Q: An aspartate on one helix stands out in this site, which also offers a stretch rich in proline and leucine. The target is a CHY-type domain-containing protein from the Terrabacteria group: MTRILGVRVDDRGRCVHYAGPHDVVANRCATCDGFFACHRCHDELTDHPFGRMRTDAAGSVLCGACGHVMGYREYSRSLGCPGCGHPFNPGCSLHAPLYFEL

The first lead is a 91-residue minibinder: PINVSNAVARAIKEIRRRQARRGISDGEIRRILRGLSTEELRQLYARLRELIPAMEHMLRRGKRPSRYIEAEIRFFKRVLAVTRELLRERQ

A model of the two together, with the target as the first chain:
């Protein structure tokens, strides 16, 4: 499974900042190409702003529960992972402007 | 509860969809948000209070100004203002 970068990231992509049972979504930074557990992890680990992904780009979101990789459109249509069914934190969609060019 | 959080997420998705397609007025934002409960409005308010400074920080870290991020900040400040007004009306 693709590595999820972050601060004290567990085996499902939960980090020191967002460690609830449904905080399993990692987002790809378009600038450095890594999947990060959250925007605060990226801020702590890098020297650049989070590179927002285009909504038509593949490979933008990674489910930490199963490793399923998806684009914005697939991600935004569901409340959980389309690959494994793991629920996503509903608040993740509110953070979309941090990660995507909407 | 999950349903409360999902209702907030759905409302914001609708507001953003309308903004992206043709723009959205403050009146339209108010009409959509008026359908949320007081608890849901409190959730939205708290999340916007977290989101807006995060976007401002992102803008400051960039080497060049981003009209995209600036426009998103202004948009979410409008949503925050409407949310605050609705919460005041509920008191």
């Amino acid at each position: 499974m693709t590595r999820i970068l972050g601060v004290r990231v567990d085996d499902r992509g939960r980090c020191v900042h967002y460690a609830g049972p449904h905080d399993v979504v990692a987002n790809r930074c378009a600038t450095c190409d890594g999947f990060f557990a959250c925007h605060r992890c990226h801020d702590e680990l890098t020297d650049h702003p989070f590179g927002r992904m285009r909504t038509d780009a593949a490979g933008s979101v990674l489910c930490g529960a199963c490793g399923h990789v998806m684009g914005y459109r697939e991600y935004s249509r569901s409340l959980g992972c389309p690959g494994c069914g793991h629920p996503f934190n509903p608040g993740c969609s509110l953070h979309a402007p941090l990660y995507f060019e909407l | 509860p999950i349903n409360v959080s999902n209702a907030v997420a759905r409302a914001i998705k609708e507001i953003r969809r309308r903004q992206a397609r043709r723009g959205i007025s403050d009146g339209e934002i108010r009409r959509i948000l008026r359908g949320l409960s007081t608890e849901e409005l409190r959730q939205l308010y708290a999340r916007l209070r977290e989101l807006i400074p995060a976007m401002e920080h992102m803008l400051r870290r960039g080497k060049r100004p981003s009209r995209y991020i600036e426009a998103e900040i202004r948009f979410f400040k409008r949503v925050l203002a409407v949310t605050r007004e609705l919460l005041r009306e509920r008191q």

How are its variants judged?

A: Every structure is predicted, and every outcome is computed from those structures rather than measured. Each step is compared with the current lead, the best design so far.

Q: Binder L51, on helix 3, rests against target H95 and L98. What is the predicted effect of L51F on binding?

A: Negative. The model cannot place this variant reliably, so there are no new contacts to read. The ring may be too bulky.

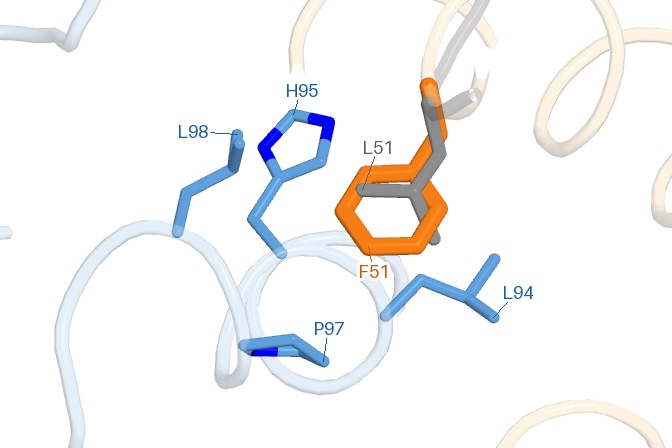
L51F near target L94, H95, P97 and L98, with the old side chain gray, the new one orange and target residues blue. Throughout, dashed lines are the polar contacts of just the one model drawn; only those that persist from model to model count as bonds in the text.

Q: Binder loop residue S5 grazes target P90. Does S5N reduce affinity?

A: No, predicted affinity stays about the same, and the lead stands. Asparagine sits more fully against P90, apparently adding little.

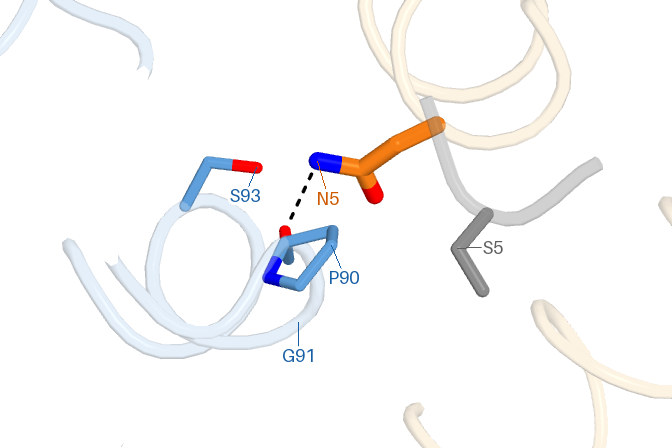
S5N beside target P90, G91 and S93.

Q: Binder I2, in a loop, has no steady contact, while F76 on helix 4 touches target P97. Would I2P+F76Y strengthen the grip?

A: Yes, greatly in the prediction, and this becomes the current lead. P2 brushes target N89, Y76 keeps the P97 contact, and binder L51, M58 and R61 gain contacts. Proline may stiffen the N-terminal loop, but this step cannot separate the edits.

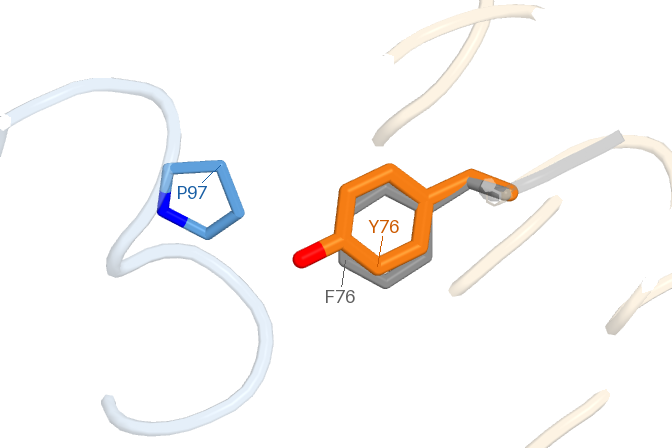
F76Y beside target P97.

Q: Binder loop residue G62 just reaches target P49. Is G62V a stronger binder, a weaker one, or no change?

A: A weaker binder, as modelled. Valine presses on P49, while neighbouring binder R61 loses its packing and backbone hydrogen bond with target D43. The loop may need glycine's flexibility to position that arginine.

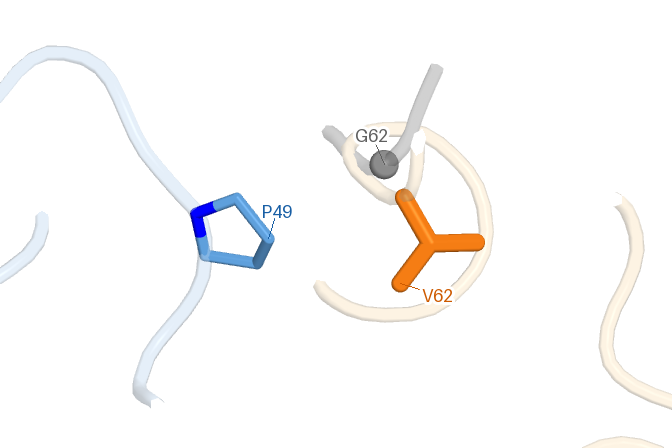
G62V beside target P49.

Q: Binder M58, on helix 3, lies against target R52 and L98. Would M58Q bind less well than the current lead?

A: No, it is expected to bind about as well, and is not kept. Glutamine trades those contacts for a hydrogen bond to the target F50 backbone, perhaps an even exchange.

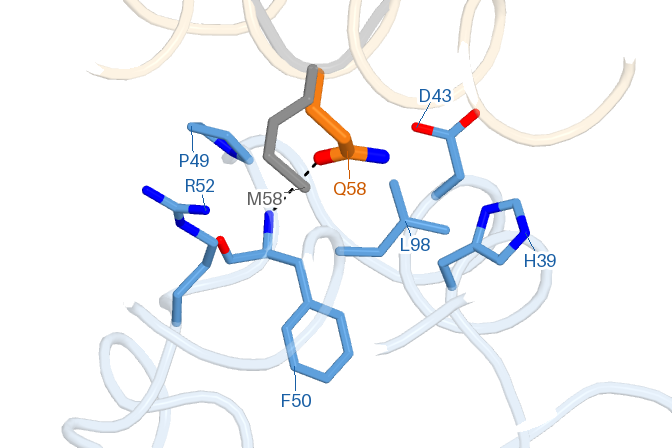
M58Q near target F50, R52 and L98.

Q: Binder L44, on helix 3, skims target L94, and E72, on helix 4, forms a salt bridge with target R52. What does L44F+E72R do to binding?

A: The predicted effect is strongly negative. No reliable pose emerges. Placing arginine opposite R52 plausibly turns attraction into repulsion, though the phenylalanine may also contribute.

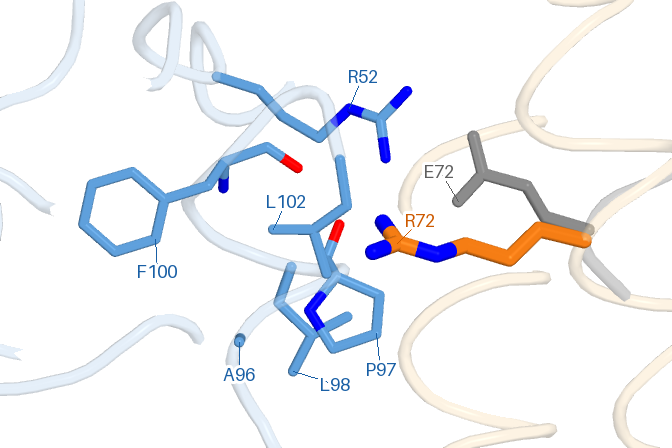
E72R, laid onto the earlier design's pose, near target R52, P97 and L102.

Q: Binder L51 now touches target P97 and L98. R61, also on helix 3, forms a salt bridge with target D43 and hydrogen bonds to the backbones of D43, T46 and H48. Does L51W+R61S reduce affinity?

A: Yes, predicted affinity falls sharply. The model finds no convincing placement. Tryptophan probably crowds its site, and serine is too short to replace arginine's network, but their shares are unknown.

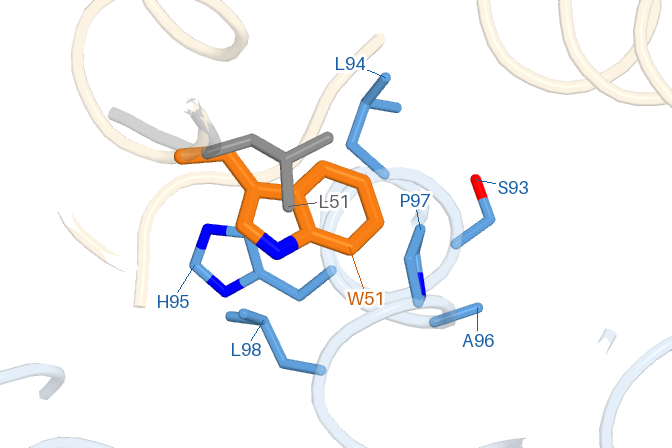
L51W, laid onto the earlier design's pose, near target H95, P97 and L98.

Q: Binder I12, on helix 1, leans on target L94, and Y68, on helix 4, grazes target R52 and L102. Would I12A+Y68R strengthen the grip?

A: Yes, modelled binding strengthens, and both edits join the lead. A12 scarcely reaches L94, while R68 forms a salt bridge with target E101 despite lying near the positive R52. That bridge is a plausible cause, though it is not isolated.

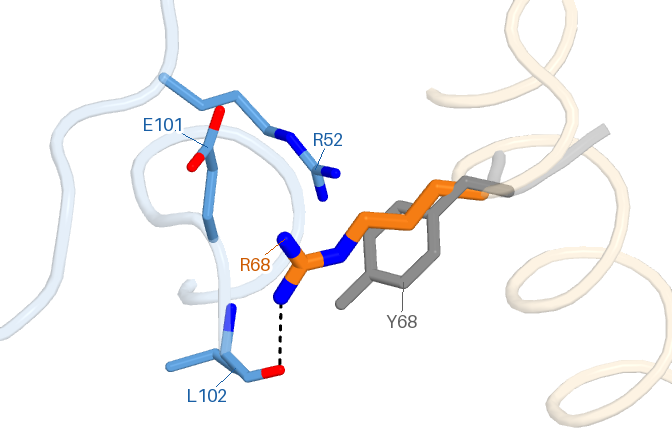
Y68R beside target R52, E101 and L102.

Q: With binder L51 against target P97 and L98, and binder R68 paired with target E101, where does L51F+R68K fall: stronger, weaker or unchanged?

A: Much weaker, by prediction. F51 adds contact with target H95, but K68 holds nothing steadily, and binder P1 loses target N89, G91 and C92. L51F already hurts alone, and losing the bridge may compound that.

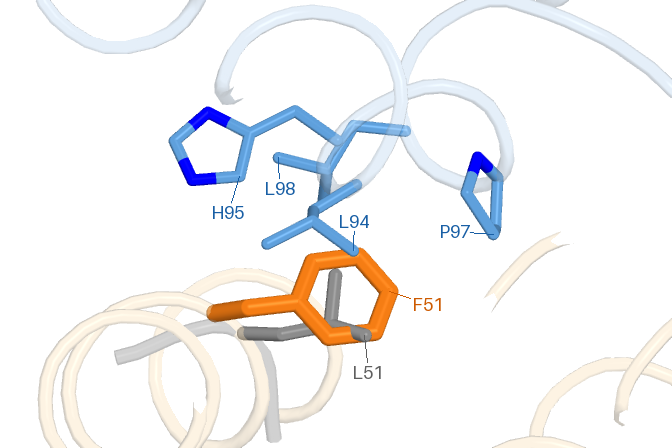
L51F among target L94, H95, P97 and L98.

Q: L51M+R61G changes that same leucine and the arginine facing target D43. Would it bind less well than the current lead?

A: Yes, far less well in the model. M51 touches target H95, P97 and L98, while G61 only brushes target P49, and binder P1 again loses contacts. Losing arginine's network is the likeliest cause, though methionine may share the blame.

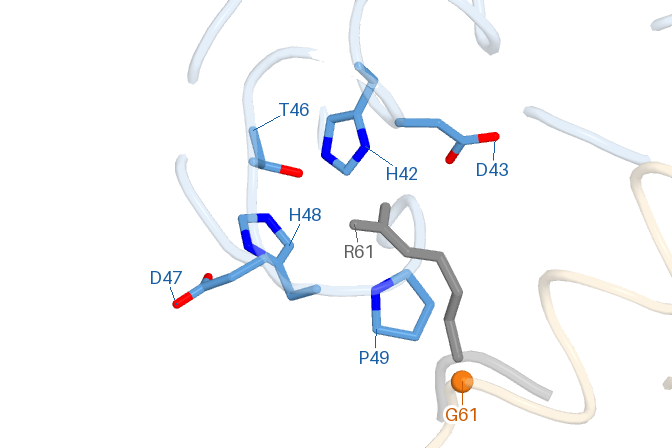
R61G near target D43, T46, H48 and P49.

Q: On binder helix 1, A9 skims target P90 and S93, and K13 hydrogen bonds to the target S76 backbone. What is the effect of A9I+K13N?

A: Neutral, as predicted, so the lead stays. I9 settles against P90, while N13 has no steady partner and binder V4 loses P90. Gains and losses may cancel, or all may be minor.

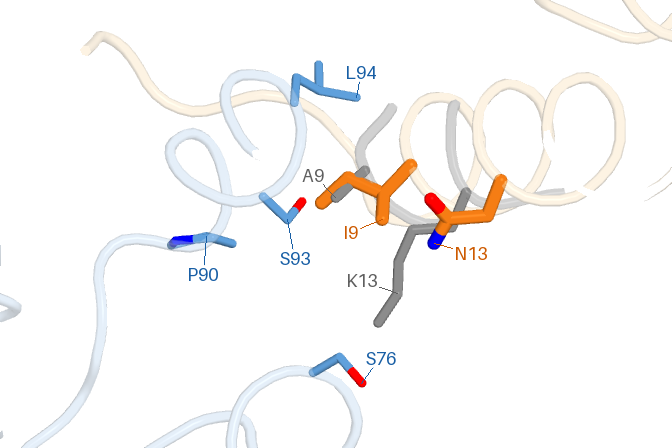
A9I+K13N near target S76, P90, S93 and L94.

Q: Binder A12 lightly touches target L94, and binder Y76 rests on target P97. Does A12L+Y76H reduce affinity?

A: No, computed affinity is about level, and neither edit is kept. Leucine restores packing against L94, and histidine still meets P97. Both positions seem tolerant, unless the effects offset each other.

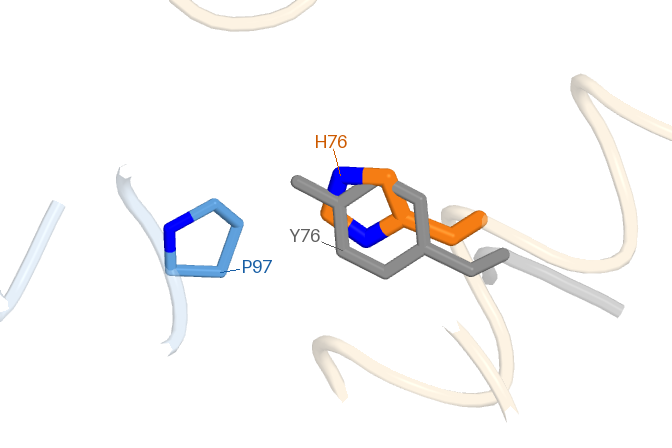
Y76H beside target P97.

Q: Binder loop residue V4 touches target P90 and L94, and binder R68 bridges to target E101. Would V4M+R68E strengthen the grip?

A: No, it weakens the predicted grip. M4 meets target G91 and L94, binder P1 loses contacts, and E68 only grazes target R52. Glutamate cannot bridge to E101, but the disturbed N-terminus could matter too.

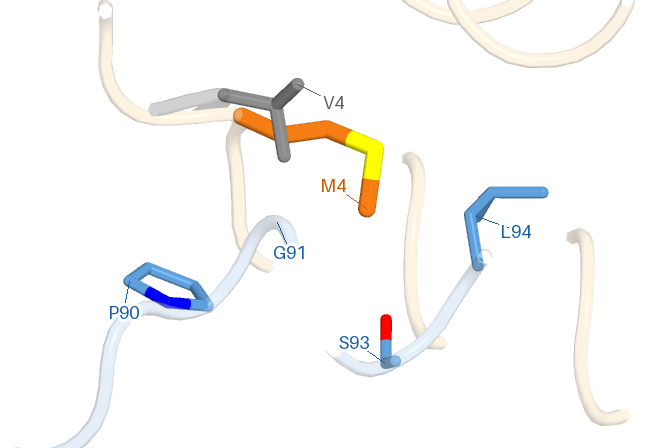
V4M near target P90, G91, S93 and L94.

Q: Binder loop residue N3 brushes target N89 and P90, and binder L51 sits on target P97 and L98. Is N3F+L51F stronger, weaker or unchanged?

A: Much weaker, as modelled. F3 lies against target H22, N89 and P90, and F51 adds target H95, while binder P1 loses some packing. Added contacts need not mean a better fit, and the result agrees with a ring being unwelcome at position 51.

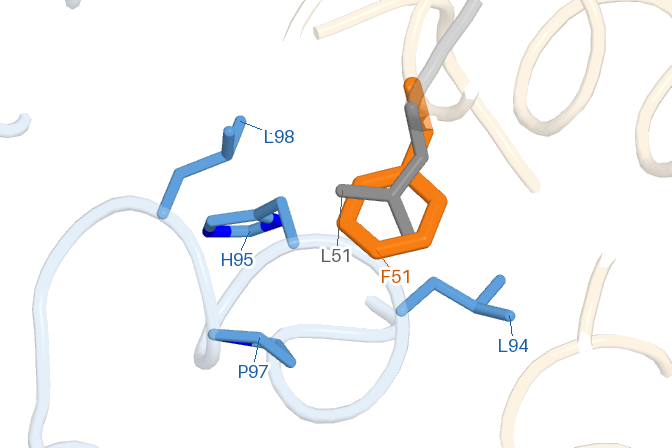
L51F beside target L94, H95, P97 and L98.

Q: Binder Y76 rests on target P97. Would Y76F bind less well than the current lead?

A: No, about as well by prediction, and the lead keeps tyrosine. Phenylalanine makes the same contact, so the hydroxyl seems dispensable. This points to I2P as the likelier source of the gain from I2P+F76Y.

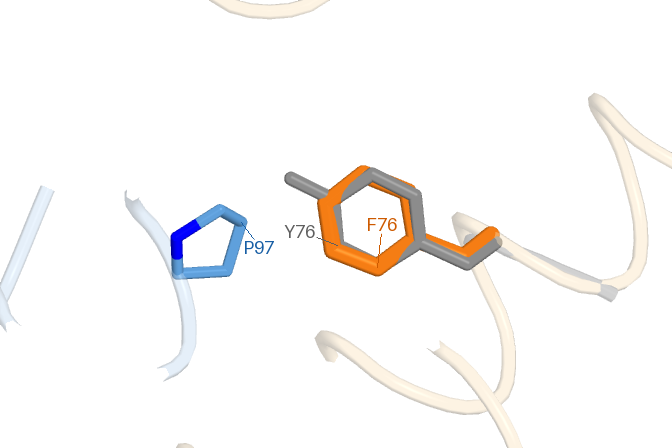
Y76F beside target P97.

Q: Binder R47, on helix 3, lies against target L94. What is the effect of R47A?

A: Positive, in the prediction, and it joins the lead. Alanine still touches L94, while binder P2 gains target G91 and H95, and binder N6 gains target L79. Removing a long, charged side chain may let the N-terminal segment settle.

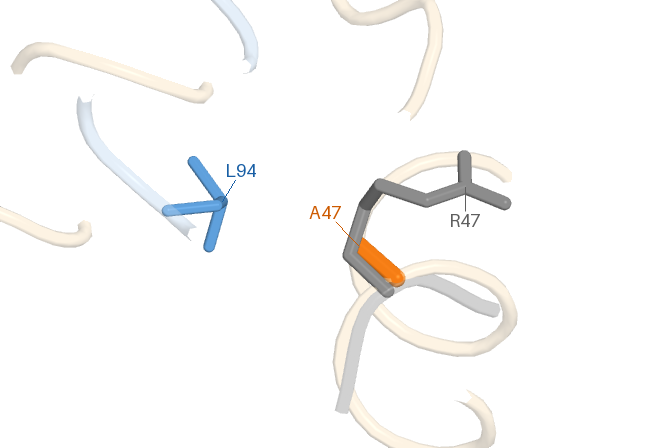
R47A beside target L94.

Q: Binder R16, on helix 1, hydrogen bonds to the target S93 backbone and touches target L102, while binder R61 keeps its network around target D43. Does R16E+R61T reduce affinity?

A: Yes, it reduces predicted affinity. E16 only skims target S93, P97 and L102, and T61 just reaches target P49. Both arginines' hydrogen bonds disappear, so either loss could be responsible.

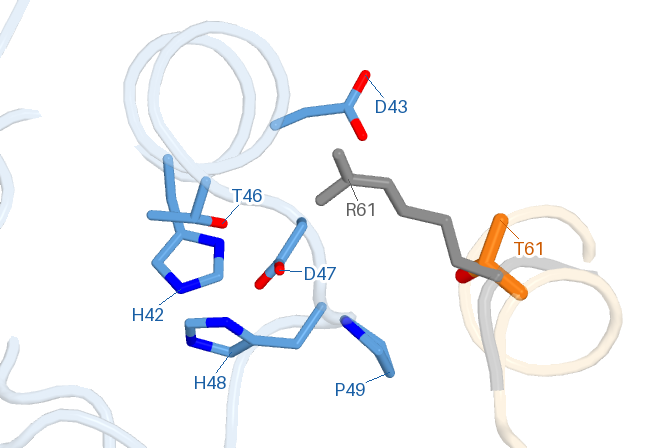
R61T near target D43, T46, H48 and P49.

Q: Which design ranks highest overall?

A: The one carrying I2P+I12A+R47A+Y68R+F76Y, which has a confidently modelled interface and is predicted to bind far better than the start: PPNVSNAVARAAKEIRRRQARRGISDGEIRRILRGLSTEELRQLYAALRELIPAMEHMLRRGKRPSRRIEAEIRFYKRVLAVTRELLRERQ

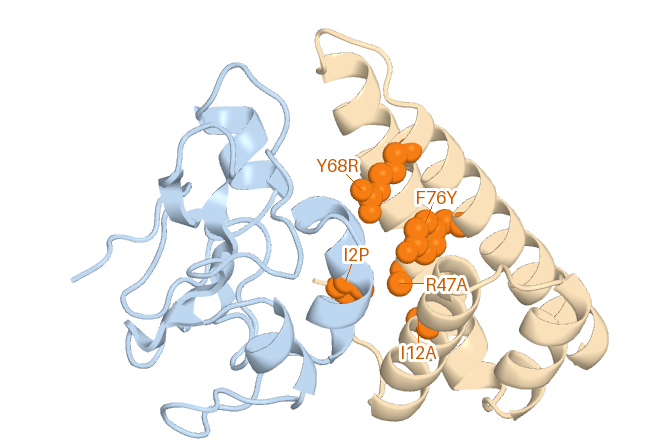
The final complex, with the target pale blue, the binder pale orange and side chains that differ from the start as orange spheres.

Q: What does this target want from a binder?

A: The predictions favor arginine at binder position 61, engaging target D43 and the nearby backbone, with glycine beside it at 62. They favor leucine at 51, against target L98. On helix 4 they favor complementary charges, with binder R68 facing target E101 and binder E72 facing target R52. The evidence for all three charged positions comes from paired edits.

They also favor a small residue at binder position 47, beside target L94, and probably proline at 2, with the N-terminus lying along target N89 to H95. Binder position 58 accepts methionine or glutamine, and 76 accepts several rings against target P97.

The changes to avoid, by these predictions, are aromatic bulk at 51 and valine at 62, and probably also short side chains at 61 and reversed charges at 68 or 72.